# Pairing with the strands of an effector binding domain

An exposed protein backbone poses a chemical problem: its amides and carbonyls already have water for partners, so a binder must replace those hydrogen bonds while fitting the side chains around them. Here that backbone belongs to an integron-associated effector binding protein domain-containing protein from Bacillota, and its partner is a 73-residue minibinder. All structures and binding outcomes below come from computation, not measurement.

Target sequence: MTNYTLEEKDSFIVLGIGTELQSDYTDYAGINKEKADFWEALKQDGTLDTLKAVATNDYIFAVNEAVNSKMMYYAGVVSDKSLPEATRVIQFPKGEYLNVQYH

Starting binder: QPEGAMAELLELLSEDFGPEDIPPVAVRFRGRTVETTVSLPVSGLSPEKIARIAEVLARFPREENEIVREALQ

Predicted starting complex, target first:
């Protein structure tokens, strides 16, 4: 049985650095390998530290987004600073949000 | 199956959203604790749809938790 909450939220943005996932969305092992390789690269090249340094809170985000029939995957933070390189501004609209918490 | 959660989520969302309108799914990780919250906008969806999505999301964090936790260590 799934515990969840519903929360009204104002709009917010996540500033993310990301990649296009190349595996078919039904290739679950391929997707997970791409995600693991992505996070390892971000850790090794200092990008993760840069994101943490500009974050306005203590959250790190992983965002999955479908864009033009492509699956995009981002590591990001909430920030009021610019990240000048391949930064995606990921818009989350005002409204009702489903939250599932996992420990 | 934990490894199929993203594909199931996309299928569920595609029932209610066009391909350009599928909402982003955020997984938040806080500090050193393994505290993960999966969030997505659900304004206007039926309670039955929300419950189905919630069941898929409950499996989602296992895959990403392990990947991201290792990177955050």
């Amino acid at each position: 049985m799934t515990n969840y909450t519903l929360e009204e939220k104002d709009s917010f943005i996540v500033l993310g650095i990301g990649t296009e996932l190349q595996s078919d969305y039904t290739d679950y092992a391929g997707i997970n390998k791409e995600k693991a390789d992505f996070w390892e690269a971000l850790k090794q090249d200092g990008t993760l530290d840069t994101l943490k340094a500009v974050a306005t809170n203590d959250y790190i985000f992983a965002v999955n987004e479908a864009v033009n029939s492509k699956m995009m995957y981002y590591a990001g933070v909430v920030s009021d600073k610019s990240l000048p390189e391949a930064t995606r501004v990921i818009q989350f609209p005002k409204g009702e949000y489903l939250n599932v918490q996992y420990h | 199956q934990p490894e199929g959660a993203m594909a199931e989520l996309l299928e569920l969302l595609s029932e209610d959203f066009g391909p350009e309108d599928i909402p982003p799914v955020a997984v938040r990780f806080r500090g050193r604790t393994v505290e993960t919250t999966v969030s997505l906008p659900v304004s206007g969806l039926s309670p039955e749809k929300i419950a189905r999505i919630a069941e898929v999301l409950a499996r989602f964090p296992r895959e990403e938790n392990e990947i991201v936790r290792e990177a955050l260590q």

The binder's first strand pairs with the target's Ile60, Ala62 and Asn64. Its second strand and the following loop run along the target's Glu96 to Tyr102, and two helices flank the strands. Each candidate makes substitutions in the working design, the best binder so far, and is compared with it.

## 1. L40Y+L72F

Q: The binder's Leu40, in the second strand, pairs with and rests against the target's Leu98. Leu72, in the second helix, touches the target's Leu48. What happens to predicted binding with L40Y+L72F?

A: It likely goes down, so the starting design stays. Tyr40 keeps the backbone pairing but loses the side-chain contact, while Phe72 shifts to the target's Lys52 and Ile60. One or both rings may fit less well than leucine.

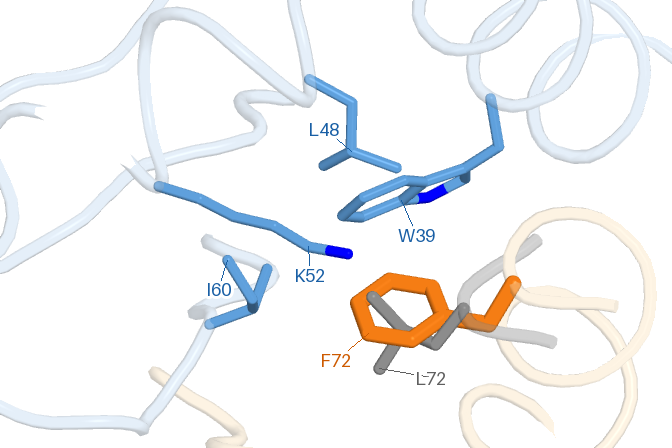
L72F beside the target's Trp39, Leu48, Lys52 and Ile60, with the old side chain gray, the new one orange and target residues blue. Only one of the repeated predictions is pictured each time, with dashes for its possible hydrogen bonds; some don't hold up in repeat predictions, and the text doesn't count them.

## 2. P41N+E63N

Q: The binder's Pro41, in the second strand, lies against the target's Pro93 and Tyr97. Glu63, in the second helix, touches the target's Asn32. Is P41N+E63N worth synthesizing for tighter binding?

A: Yes, predicted binding improves greatly, and this becomes the working design. Asn41 hydrogen-bonds to the target's Tyr97 and Pro93 backbone, while Asn63 still touches Asn32. The binder's Arg28 also moves away from the target's like-charged Lys9. Asparagine offers hydrogen-bond donors that proline lacks, a plausible explanation, although the two substitutions are not separated.

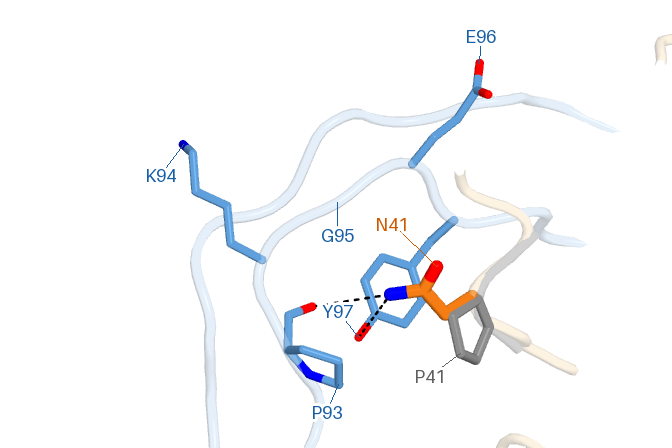
P41N with the target's Pro93 through Tyr97.

## 3. T36V+S43T

Q: The binder's Thr36, in the second strand, pairs with the backbone of the target's Tyr102, and loop residue Ser43 bonds to that of Glu96. Suppose T36V+S43T were introduced. What would happen?

A: Predicted binding would weaken, so neither is kept. The hydrogen bonds survive, and Val36 adds side-chain contact with Tyr102. Elsewhere, the binder's Asn63 leaves the target's Asn32 and Arg28 nears Lys9 again. Contacts at the substituted positions do not explain the decline.

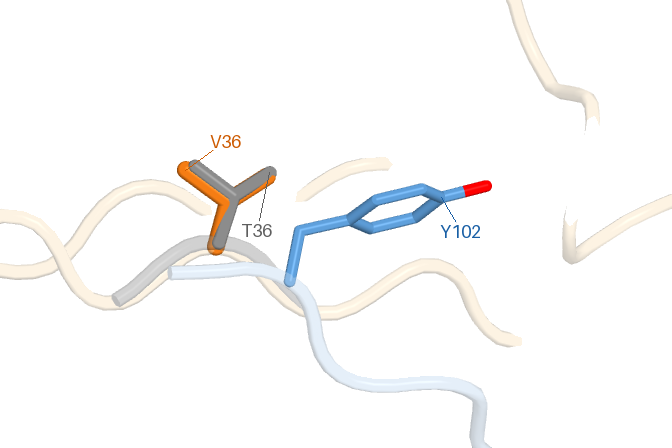
T36V beside the target's Tyr102.

## 4. G4R+G31D

Q: The binder's Gly4, in the first helix, grazes the target's Tyr28, and loop residue Gly31 grazes Asp58. What is the expected outcome of G4R+G31D?

A: Probably unchanged binding, and the working design stands. Arg4 finds no lasting partner, and Asp31 only brushes Asp58. Both charges probably remain mostly in water.

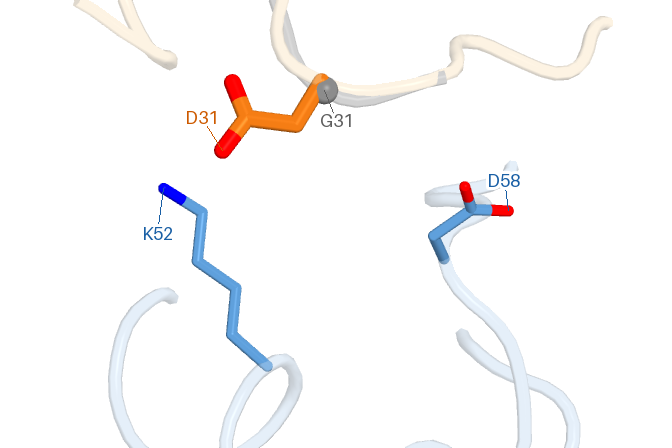
G31D near the target's Lys52 and Asp58.

## 5. E20Y+G31K

Q: In the binder's loops, Glu20 touches the target's Asn68, and Gly31 just reaches Asp58. What happens to predicted binding with E20Y+G31K?

A: It likely stays put, so neither carries forward. Tyr20 meets the target's Tyr25, and Lys31 pairs with the Asp58 backbone and touches Ile60. However, the binder's Pro19 loses its backbone bond to the target's Asn68, among other shifts. Gains and losses may cancel.

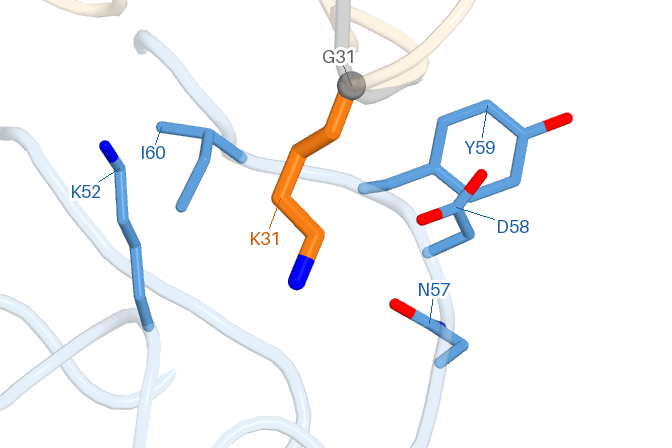
G31K with the target's Lys52 and Asn57 through Ile60.

## 6. A51V+L57Q

Q: In the binder's second helix, Ala51 skims the target's Tyr4, while Leu57 sits against Leu98 and Val100. Is A51V+L57Q worth synthesizing?

A: No, it is predicted to bind worse and is set aside. Val51 still only skims Tyr4. Gln57 keeps leucine's neighbors and adds a hydrogen bond to the Leu98 backbone, which may not repay the cost of putting a polar amide on a hydrophobic patch.

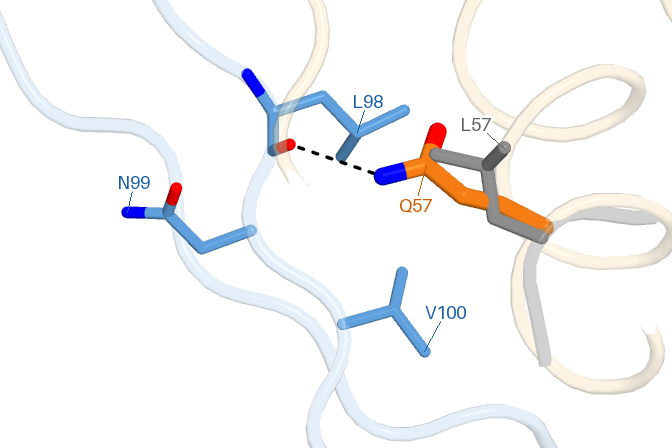
L57Q against the target's Leu98, Asn99 and Val100.

## 7. F29K+L40M

Q: The binder's strand residues Phe29 and Leu40 pair with the backbones of the target's Ile60 and Leu98, respectively. Suppose F29K+L40M were introduced. What would follow?

A: Modelled binding would weaken, leaving the working design in place. Both pairings persist, but the binder's Arg62 and Asn65 lose the target's Tyr102. Perhaps the original side chains support the binder's own core, and a charged or more flexible replacement unsettles its helix.

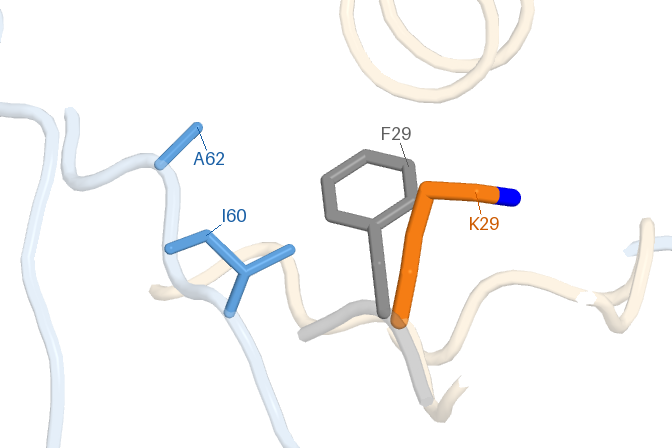
F29K near the target's Ile60 and Ala62.

## 8. R30K+P61E

Q: The binder's Arg30, in the first strand, touches the target's Tyr59 and forms a salt bridge with Asp58. Pro61, in the second helix, touches the target's Tyr102. What is the expected outcome of R30K+P61E?

A: Probably unchanged binding, so neither is adopted. Lys30 keeps Tyr59 but loses Asp58, and Glu61 still touches Tyr102. The salt bridge appears dispensable, perhaps because water competes for both charges.

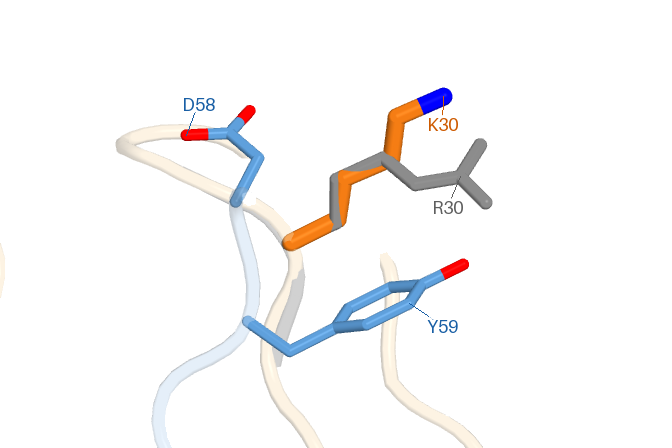
R30K beside the target's Asp58 and Tyr59.

## 9. V25I+N41P

Q: The binder's Val25, in the first strand, pairs with the target's Asn64. Asn41 hydrogen-bonds to the target's Pro93 and Tyr97. What happens to predicted binding with V25I+N41P?

A: It falls sharply, and the candidate is dropped. Ile25 keeps its pairing, while Pro41 touches Pro93 and Tyr97 without bonding to either. This mirrors candidate 2 and strengthens the case for asparagine, though the bulkier Ile25 could contribute.

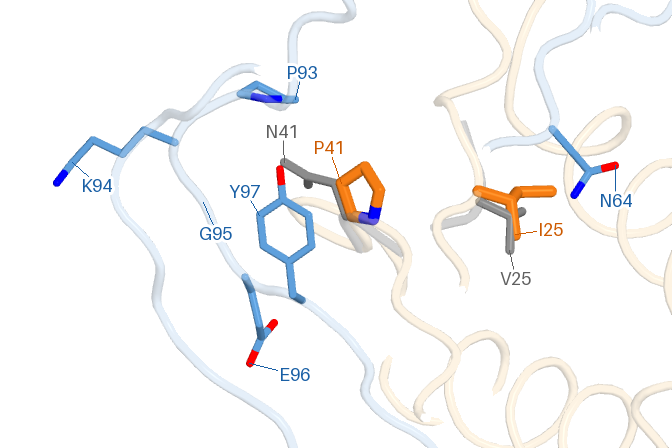
N41P and V25I with the target's Asn64 and Pro93 through Tyr97.

## 10. F29E+T36P

Q: The binder's Phe29 and Thr36, one in each strand, pair with the target's Ile60 and Tyr102, respectively. Is F29E+T36P worth synthesizing?

A: No, predicted binding is far worse, so the working design stays. Both positions retain backbone bonds, and Pro36 also rests against Tyr102, so these contacts do not explain the drop. Proline suits strands poorly, and a charge replacing Phe29 may again disturb the fold.

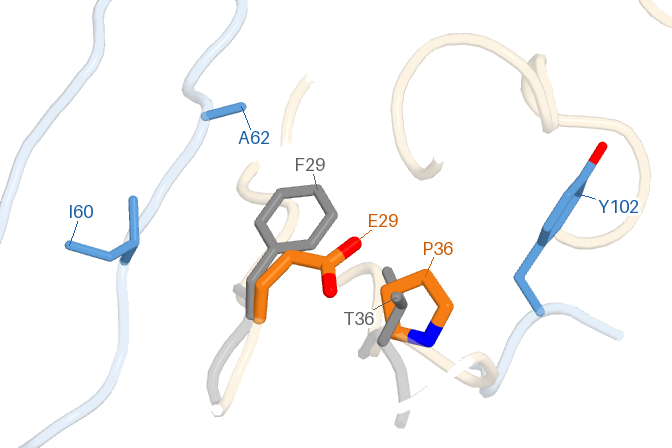
T36P and F29E with the target's Ile60, Ala62 and Tyr102.

## 11. E3R+N63D

Q: The binder's helix residues Glu3 and Asn63 touch the target's Tyr28 and Asn32, respectively. Suppose E3R+N63D were introduced. What would change?

A: Probably little in predicted binding, and neither is kept. Arg3 loses Tyr28, while Asp63 gains a hydrogen bond to Asn32. Acid or amide seems acceptable at position 63, a further hint that candidate 2 owes more to Asn41.

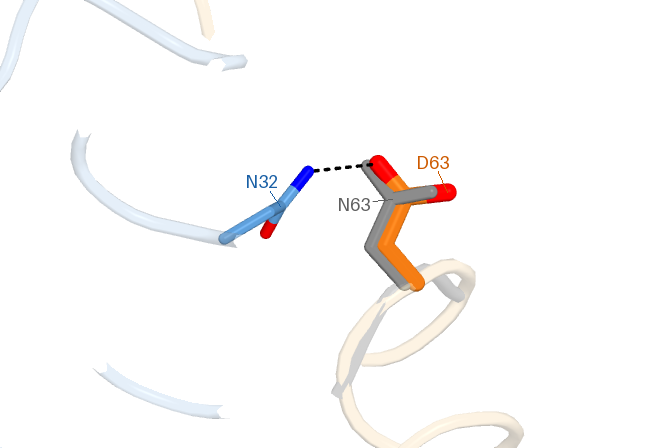
N63D beside the target's Asn32.

## 12. E64Y+L72F

Q: In the binder's second helix, Glu64 forms a salt bridge with the target's Lys35 and hydrogen-bonds to its Asn64 and Tyr73. The binder's Leu72 touches the target's Leu48. What is the expected outcome of E64Y+L72F?

A: Probably diminished binding, so the working design holds. Tyr64 touches Lys35 and Tyr73 but gives up the salt bridge and hydrogen bonds, a plausible cost. Phe72 adds contact with the target's Lys52 and Ile60, yet both candidates carrying it fare worse, so it may share responsibility.

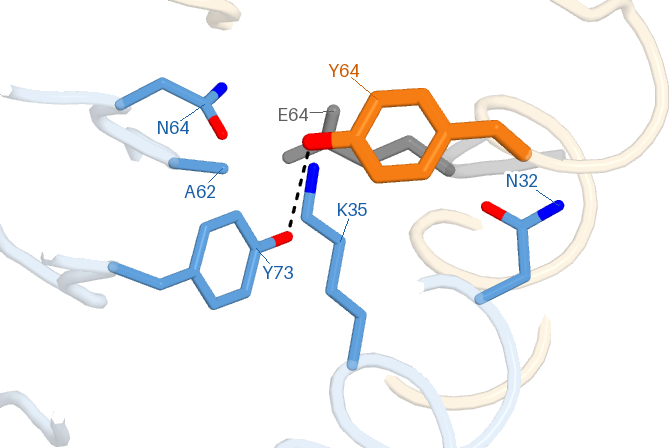
E64Y among the target's Asn32, Lys35, Ala62, Asn64 and Tyr73.

## 13. T36V+P61V

Q: The binder's Thr36 pairs with the backbone of the target's Tyr102, which Pro61 also touches from the second helix. What happens to predicted binding with T36V+P61V?

A: It likely goes up, and this becomes the working design. Both valines rest against Tyr102, and the binder's Val38 gains contact with the target's Val100. Nonpolar side chains may shelter the tyrosine together, and replacing proline may relax the helix. Since T36V also appears in the weaker candidate 3, its benefit, if any, seems to depend on context.

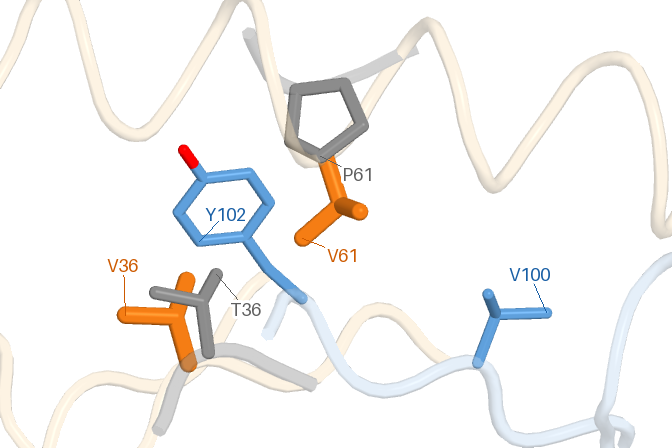
T36V and P61V with the target's Val100 and Tyr102.

## 14. G31D+S39T

Q: The binder's loop residue Gly31 now has no consistent partner, while Ser39, in the second strand, hydrogen-bonds to the target's Asn99. Is G31D+S39T worth synthesizing?

A: Probably not; predicted binding looks unchanged, and neither is retained. Asp31 brushes the target's Asp58. Thr39 keeps the Asn99 bond and adds one to the Leu98 backbone, but either small hydroxyl side chain seems to serve.

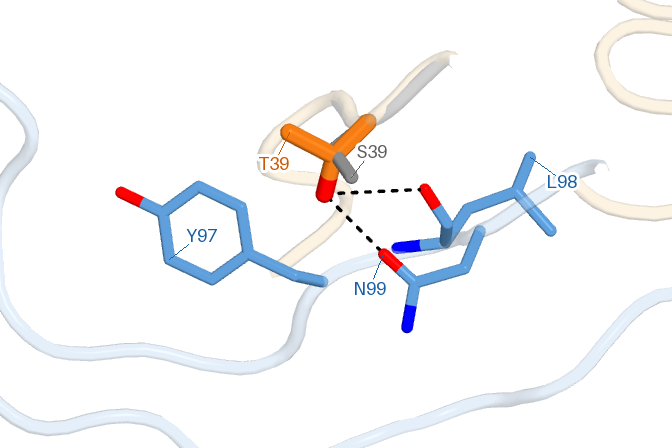
S39T alongside the target's Tyr97, Leu98 and Asn99.

## 15. R30K+S43T

Q: The binder's Arg30 now touches the target's Asp58 and hydrogen-bonds to Tyr59, while Ser43 bonds to the Glu96 backbone. Suppose R30K+S43T were introduced. What would happen?

A: Predicted binding would hardly move, so the working design stays. Lys30 keeps both neighbors without the hydrogen bond, and Thr43 preserves serine's bonds. S43T seems tolerable here, which leaves the decline in candidate 3 unresolved.

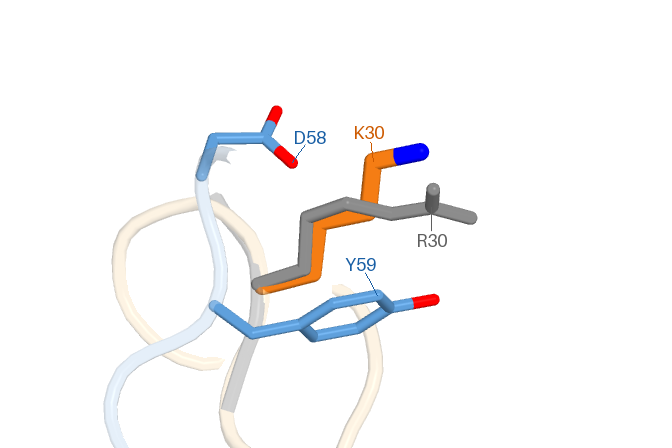
R30K next to the target's Asp58 and Tyr59.

## 16. G4R+E66R

Q: The binder's Gly4 grazes the target's Tyr28, and Glu66, in the second helix, makes no regular target contact. What is the expected outcome of G4R+E66R?

A: Probably unchanged binding, with neither carried forward. Arg4 now lies against Tyr28, Arg66 remains unengaged, and the binder's Leu10 loses the target's Met71. Both substituted positions seem peripheral.

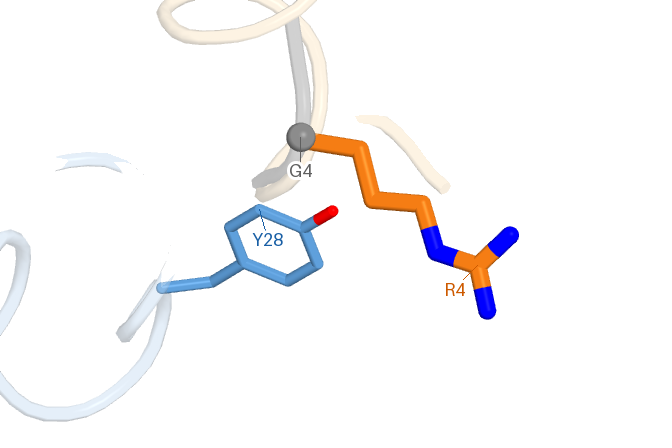
G4R beside the target's Tyr28.

## 17. E3D+R30K

Q: The binder's Glu3 rests on the target's Tyr28, and Arg30 touches Asp58 and bonds to Tyr59. What happens to predicted binding with E3D+R30K?

A: It likely stays put, as does the working design. The shorter Asp3 hardly reaches Tyr28, though the binder's Pro2 now contacts it. Lys30 again loses the hydrogen bond, apparently at little cost.

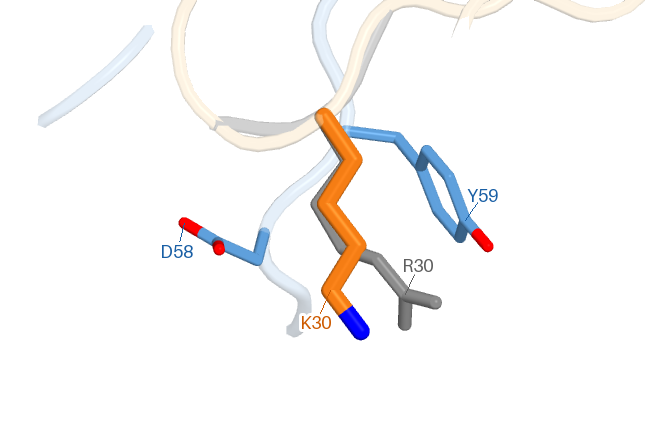
R30K with the target's Asp58 and Tyr59.

## What this target wants

The best design is candidate 13, carrying T36V+P41N+P61V+E63N. It is predicted to bind far better than the start, and its interface is modelled with confidence.

Final binder: QPEGAMAELLELLSEDFGPEDIPPVAVRFRGRTVEVTVSLNVSGLSPEKIARIAEVLARFVRNENEIVREALQ

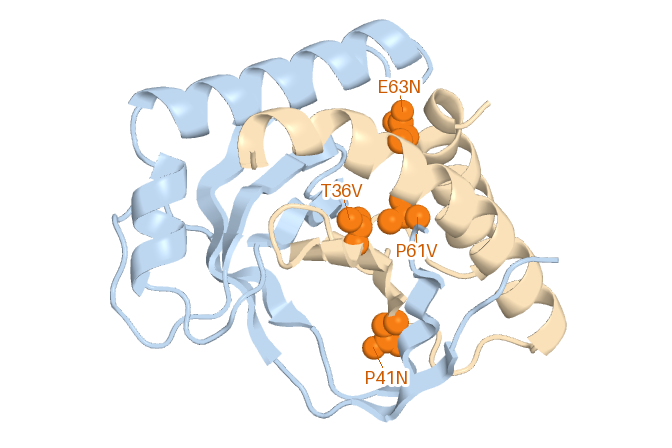
The final complex, with the target pale blue, the binder pale orange and side chains that differ from the start as orange spheres.

The predictions favor backbone pairing along both target edges: binder positions 25, 27 and 29 with the target's Asn64, Ala62 and Ile60, and positions 36 to 43 with its Tyr102 back to Glu96. The best-supported side-chain preference is asparagine at binder position 41, bonding to the target's Pro93 and Tyr97.

They also favor valines together at binder positions 36 and 61 around the target's Tyr102, leucine at 57 against its Leu98 and Val100, and glutamate at 64 facing its Lys35 and Tyr73. Binder positions 3, 4, 30, 31, 63 and 66 appear to tolerate the polar replacements tried.

Because substitutions come in pairs, the warnings are inferences. The predictions disfavor proline at binder positions 36 and 41, a charge in place of Phe29, glutamine at 57, tyrosine at 64, and the replacements tried for Leu40 and Leu72. Extra contacts alone often bring no predicted gain, so each side chain should suit both its target neighbors and the binder's own fold.